# Nanobody mutations at the surface of a DUF3820 family protein

Target, a Bacteroidota DUF3820 family protein or one domain of it: MDFDPREQLLKLAHAKMPFGKYEGRFLVDLPEYYVIWLKNNRLPQGLLGRQILEVYELKLNGMESILRELRSRYRKP

Starting nanobody: QVQLQESGGGLVQPGGSLRLSCAASGFISLIYEMRWYRQAPGEEREFVAFIRTNTGYTNYADSVKGRFTISRDNGKNTLYLQMNSLKPEDTAVYFCVALDLRLEESWGQGTQVTVSS

Here is the predicted structure of the unmutated complex.
Amino acid sequence: MDFDPREQLLKLAHAKMPFGKYEGRFLVDLPEYYVIWLKNNRLPQGLLGRQILEVYELKLNGMESILRELRSRYRKP
Amino acid sequence: QVQLQESGGGLVQPGGSLRLSCAASGFISLIYEMRWYRQAPGEEREFVAFIRTNTGYTNYADSVKGRFTISRDNGKNTLYLQMNSLKPEDTAVYFCVALDLRLEESWGQGTQVTVSS
């Protein structure tokens, strides 16, 4: 139970920025320049920081729409 | 669709080492996470380790921390599990698993690791 990677991916799809200029916005919907700035200058600790890095990689590879599709098809876990 | 092929299993003495490989083919660009599970006869499958393929973030079961290392090559086509300080309780079939961004799981057929005097 404790290692459910489907749950982790769905959590990422529904995750929102908890502070700052874009507070409340889904992480996948953060502007690319802001994600890059966070990554290079002010990456949060813990889960949020790991999620921001995953969003950066999704944007780099053009894969945001897949994550948005998951968000629309599945409930927040 | 992703296909996975494990290799590198075998018989080894306690305290020895093995390196498992898992070759991935097919539509690998969507892979989100790769994992190793193991299963001994008569037991449930047990999580061993995972790697988040895009960021390189890793995690391990407590029973293998400090002894096993999960990694990938730069081409992203091969997953490895370096197993050091092997114990008889590590004896199992080891499975490579991939989860993609569409929540689709793929499993290899497994490779046998036997740790015995």

The site was largely helical. It combined hydrophobic target residues, including P5, L9, L58, M63 and I66, with charged ones such as R6, R50, E54 and E57, and took in the N-terminal loop around F3. Numbering is sequential along each chain, without an antibody scheme. Every structure and binding outcome here came from computation, with no experimental measurement. Each candidate was built from, and compared with, the best design so far, called the working design.

## The CDR loops around target L9 and E54

The first candidate, Y32->I and R35->N in CDR1 with L99->V in CDR3, was strongly disfavored by the calculation. Y32 had lain against target L9 and hydrogen-bonded to target E54, while R35 and L99 met target P5. The smaller replacements may have left this surface poorly covered, but no reliable pose emerged, and the starting design was kept.

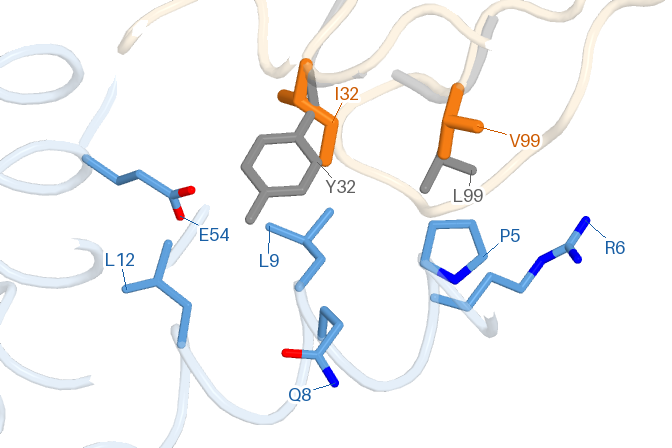
Y32->I and L99->V overlaid on the earlier pose near target P5, L9 and E54, with old side chains gray, new ones orange and target residues blue. The close-ups each come from a single predicted structure, whose polar contacts are dashed; the text counts only contacts that most of the models share.

With R52->K and N59->Y in CDR2, predicted binding was essentially unchanged. Lysine preserved the salt bridge to target E54 and added a hydrogen bond to target Q8. Tyrosine covered target M1 and F3, where asparagine had only grazed F3. The added contacts brought no clear benefit, and neither mutation was retained.

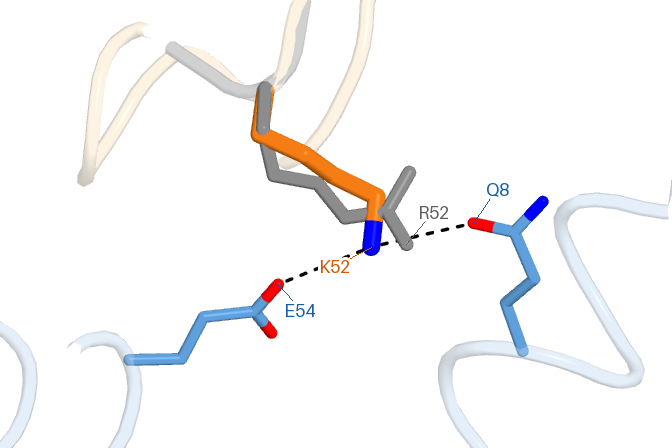
R52->K beside target Q8 and E54.

Y32->F in CDR1 with N54->A in CDR2 came out ahead in the prediction and became the working design. F32 gave up the hydrogen bond to target E54 and rested on target Q8 and L9, while A54 kept the contact with target E57. Removing polar groups may have eased burial of these positions, although neither mutation was tested alone.

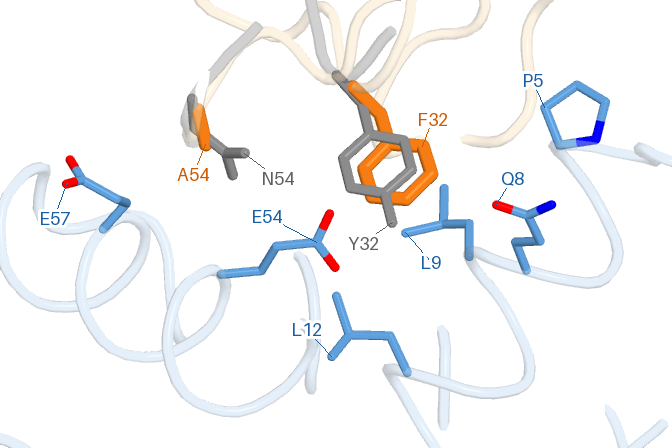
Y32->F and N54->A with target Q8, L9, E54 and E57.

## The hydrophobic patch and the N-terminal loop

A54->T in CDR2 with L101->K in CDR3 underperformed badly in silico, yielding no dependable pose. A54 had adjoined target E57, and L101 had sat on target L9 and L58. Burying a charge among leucines is costly, which made lysine the likelier cause.

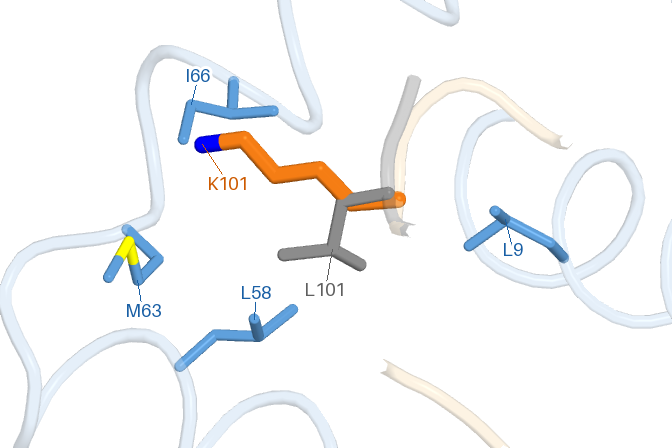
L101->K overlaid on the earlier pose near target L9, L58, M63 and I66.

The combination of F50->Y, R52->Q and Y57->F in CDR2 with L101->V was far inferior by the score and could not be placed confidently. Glutamine removed the charge paired with target E54, and valine shortened the side chain reaching target L58. Y57 had met target R50, whereas binder F50 had no stable partner. The individual effects were unresolved.

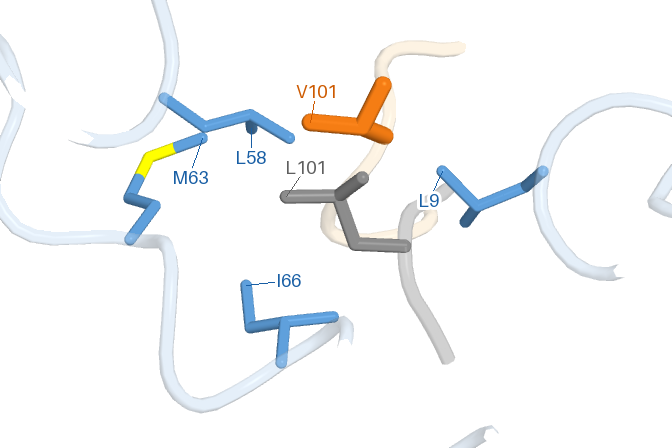
L101->V with target L9, L58, M63 and I66.

Predicted binding was sharply reduced by R35->Q, F50->L, Y57->W and R102->K, spread over all three CDRs. R35 had hydrogen-bonded to the backbone of target F3, which the shorter glutamine might not reach. Y57 and R102 had rested on target R50 and I66, respectively. With no trustworthy pose, this explanation remained tentative.

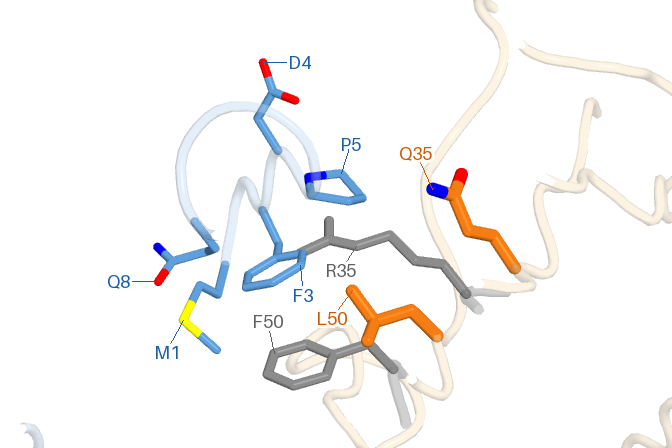
R35->Q and F50->L near target F3, P5 and Q8.

S29->I and R35->F in CDR1, with L101->G and R102->W in CDR3, came out far behind in the prediction, and the pose was uncertain. S29 had only brushed target M63. The more plausible costs were the loss of R35's hydrogen-bond donor and the removal of the side chain covering target L9 and L58.

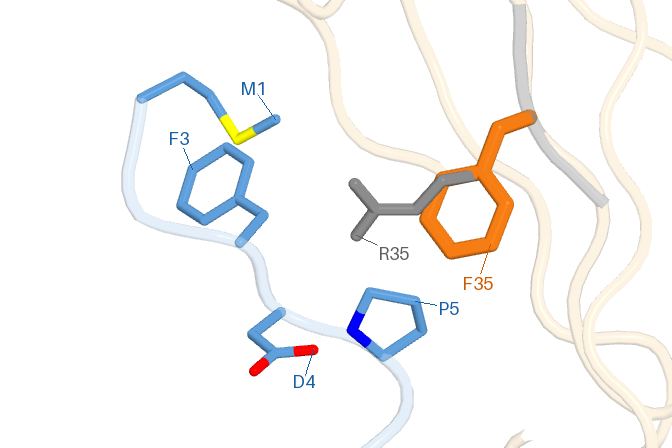
R35->F overlaid on the earlier pose near target F3 and P5.

The calculation heavily disfavored S29->E, L30->D and R35->Y in CDR1 together with R52->S, and found no convincing pose. The mutations exchanged L30, a hydrophobic partner of target M63, for an acid and removed the salt bridge to target E54. Adding negative charge near target E54 and E57 may also have caused repulsion.

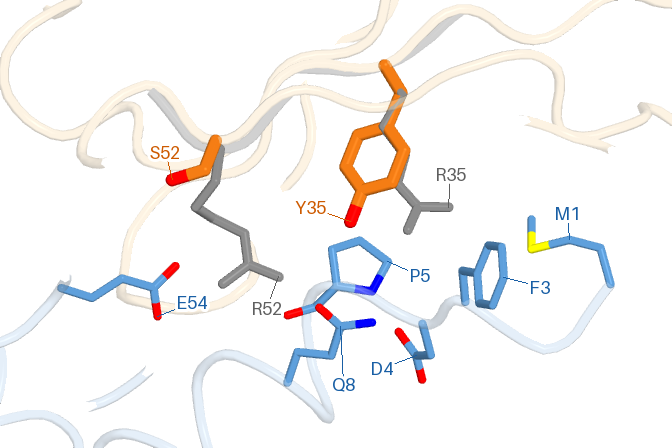
R35->Y and R52->S overlaid on the earlier pose near target F3, P5 and E54.

## CDR1 and CDR2 along the target helices

L30->W, F32->Y and E33->L in CDR1, with N59->F in CDR2, were markedly inferior by the score. W30 extended from target M63 to I66, L33 settled on target P5, and F59 found no lasting partner. Y32 traded target Q8 for E54, and binder R35 lost its backbone hydrogen bond. The added bulk did not pay, though the contacts offered no clear reason.

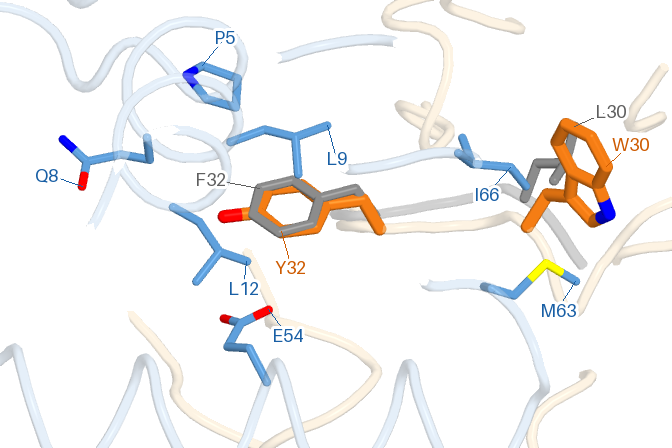
F32->Y and L30->W with target L9, E54, M63 and I66.

Predicted binding improved with E33->A in CDR1, T55->S in CDR2 and D100->T in CDR3, and all three entered the working design. S55 kept its contacts with target L53 and E54, reached target R50 and hydrogen-bonded to E54. Positions 33 and 100 still only skimmed target P5 and L9, so shedding two acids beside nonpolar surface may also have helped. R35 lost its backbone hydrogen bond here too, suggesting that the bond was dispensable.

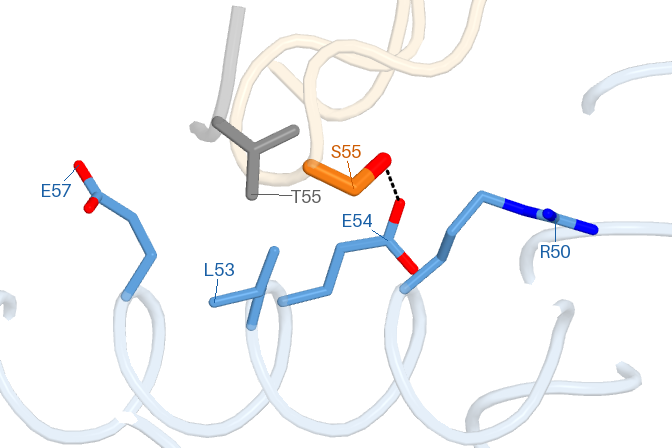
T55->S with target R50, L53 and E54.

The CDR2 pair R52->G and Y57->T substantially underperformed in silico. Glycine removed a close approach to the like-charged target R50, but also the salt bridge to target E54 and the hydrogen bond to target Q8. T57 hydrogen-bonded to target R50 in place of tyrosine's packing, while S55 disengaged from target L53 and E54. These losses apparently went uncompensated.

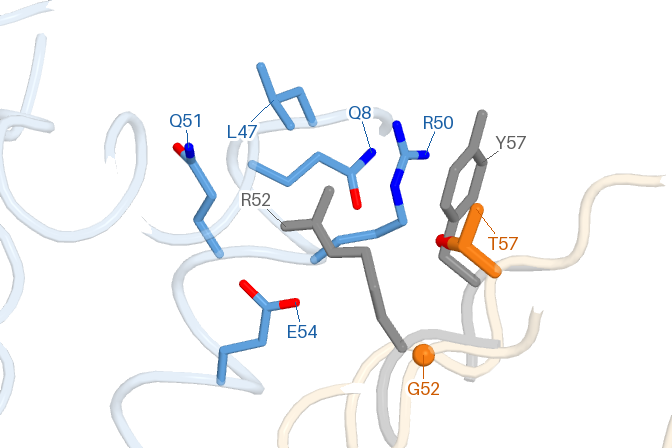
R52->G and Y57->T with target Q8, R50 and E54.

A33->R, R52->T and L101->R, one in each CDR, greatly reduced predicted binding and left the pose undetermined. Arginines replaced nonpolar residues facing target P5 and target L58 and M63, while threonine could not keep the salt bridge to target E54. As with lysine, charge at binder position 101 probably suited the patch poorly.

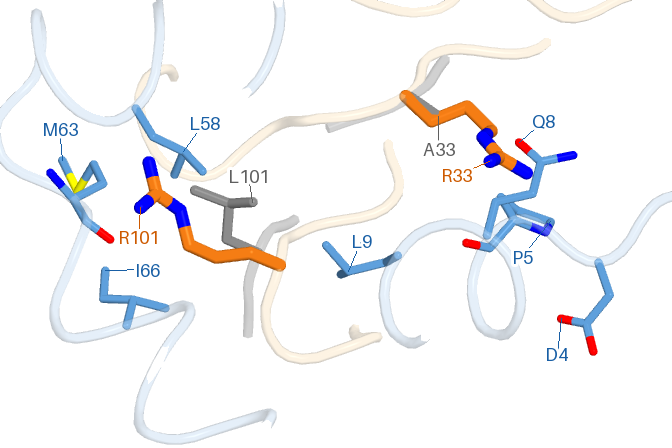
L101->R and A33->R overlaid on the earlier pose near target P5, L58 and M63.

F32->L in CDR1 with R102->P in CDR3 fell far behind in the prediction, again without a credible pose. Leucine may not have matched the ring's fit against target Q8 and L9. Alternatively, proline could have distorted CDR3 where R102 had met target I66.

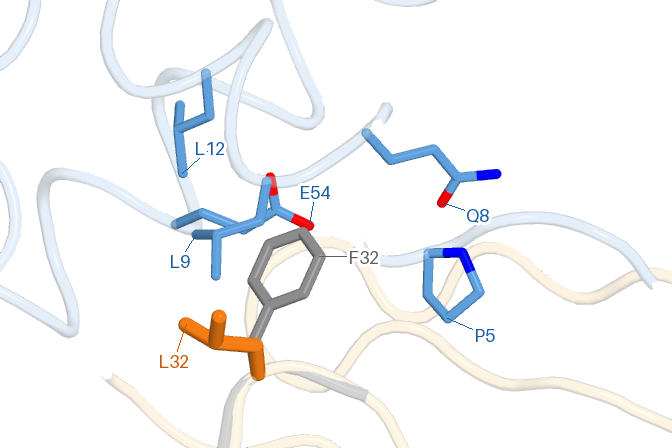
F32->L overlaid on the earlier pose near target Q8 and L9.

A33->V, F50->Y, S55->N and T100->D, across the three CDRs, were strongly disfavored by the calculation. V33 sat more closely on target P5, Y50 added a hydrogen bond to target Q8, and N55 bonded to target E54 and the backbone of target R50. These gains did not explain the result. Restoring an acid near target L9 was one possible cost.

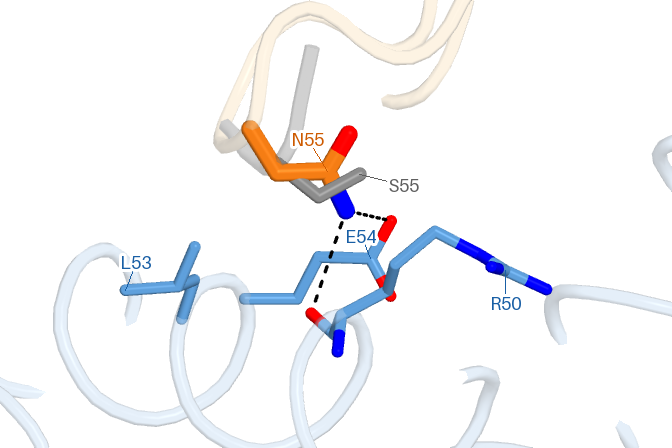
S55->N with target R50, L53 and E54.

The candidate carrying F32->Y, Y57->R and R102->Y, in CDR1, CDR2 and CDR3 respectively, scored as far inferior. Y32 regained its hydrogen bond to target E54, and Y102 kept the contact with target I66. However, R57 put positive charge beside target R50, and S55 lost its hydrogen bond and some packing. Repulsion may have outweighed the extra hydrophobic contacts made by CDR3.

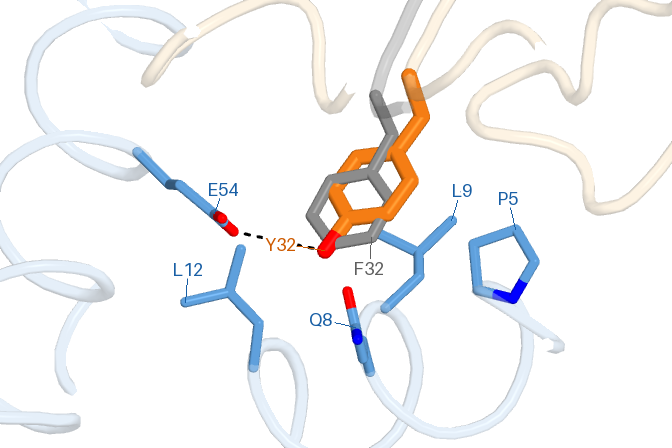
F32->Y with target P5, Q8, L9 and E54.

S29->I and F32->W in CDR1, with S55->Q and L101->D, lowered predicted binding severely, and the nanobody shifted on the target. I29 lost target N61, W32 exchanged target Q8 for E54, and Q55 made only marginal contact. D101 left target L58 and M63 and lay near the like-charged target E69, consistent with a patch that excluded charge.

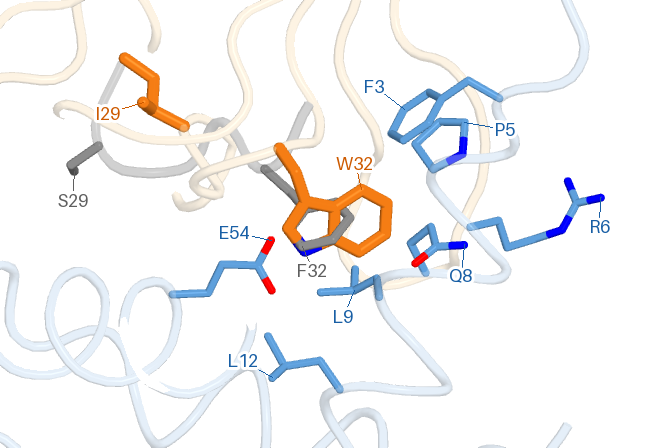
F32->W and S29->I with target Q8, L9 and E54.

## CDR3 and the charged edge facing CDR2

R52->N and Y57->Q in CDR2 with L101->F performed about as well as the working design in silico and were not adopted. N52 replaced the salt bridge to target E54 with a hydrogen bond, and Q57 still met target R50. F101 covered target L9 as well as L58 and M63, perhaps offsetting contacts lost by binder L30 and S55.

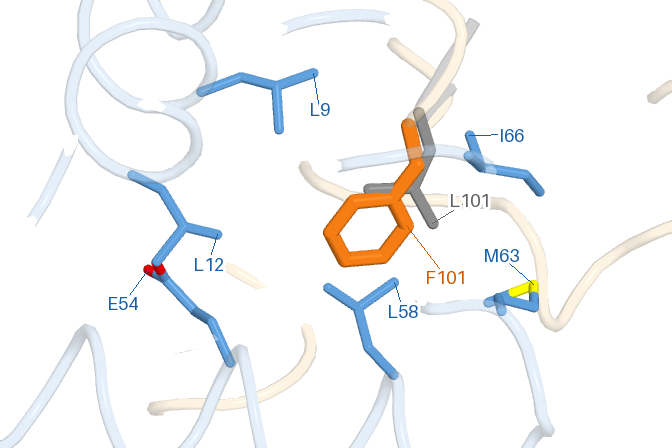
L101->F with target L9, L58 and M63.

R52->G and Y57->T, now joined by L99->F and E105->D in CDR3, were favored by the calculation and carried forward. G52 made no stable contact, T57 only grazed target R50, and S55 again lost target L53 and E54. F99 extended leucine's coverage of target P5 and R6 to L9, and binder L101 and F50 gained contacts with target L9 and P5, respectively.

Because the CDR2 pair alone had done much worse, the reversal was attributable to adding the CDR3 pair. F99 was the likelier contributor, as position 105 had no steady target contact before or after.

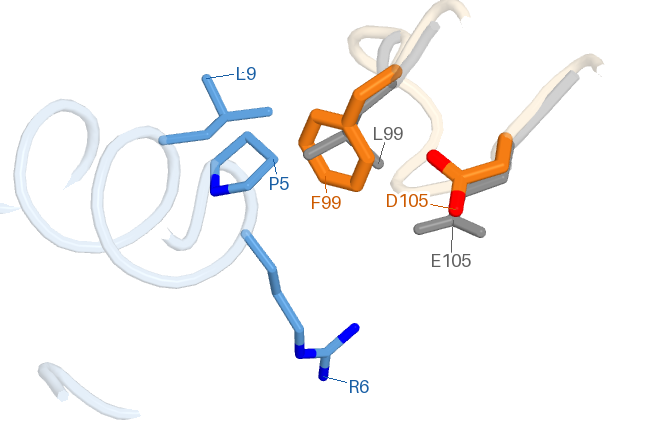
L99->F and E105->D with target P5, R6 and L9.

## The resulting interface

This last candidate was the best overall, with a confidently modelled interface and predicted binding far better than at the start. It carried Y32->F, E33->A, R52->G, N54->A, T55->S, Y57->T, L99->F, D100->T and E105->D.

Final nanobody: QVQLQESGGGLVQPGGSLRLSCAASGFISLIFAMRWYRQAPGEEREFVAFIGTASGTTNYADSVKGRFTISRDNGKNTLYLQMNSLKPEDTAVYFCVAFTLRLEDSWGQGTQVTVSS

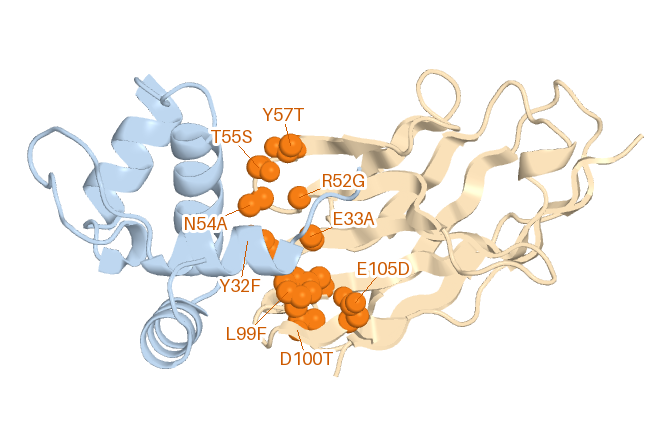
The whole final complex, with the target pale blue, the binder pale orange and side chains that differ from the start as orange spheres.

The predictions favored a hydrophobic core centred on target L9. Binder F32 and F99 supplied aromatic rings around target P5, R6, Q8 and L9. Position 101 suited a large nonpolar residue, leucine or possibly phenylalanine, against target L58 and M63. The untested L103 covered target L9, L10, L70 and Y74. Around this core, binder F27 and L30 met target M63, F50 met target F3 and P5, and R102 lay on target I66 and formed a salt bridge to target E69.

At the polar edge, the favored designs had small residues at binder positions 54 and 55, with neutral ones at 33 and 100. The salt bridge to target E54 could be given up when CDR3 packing grew, and extra hydrogen bonds alone did not signal improvement. Although the evidence came from combined mutations, the predictions argued against charged or small residues at 101, aliphatic residues at 32, replacing R35, and positive charge at 57 facing target R50.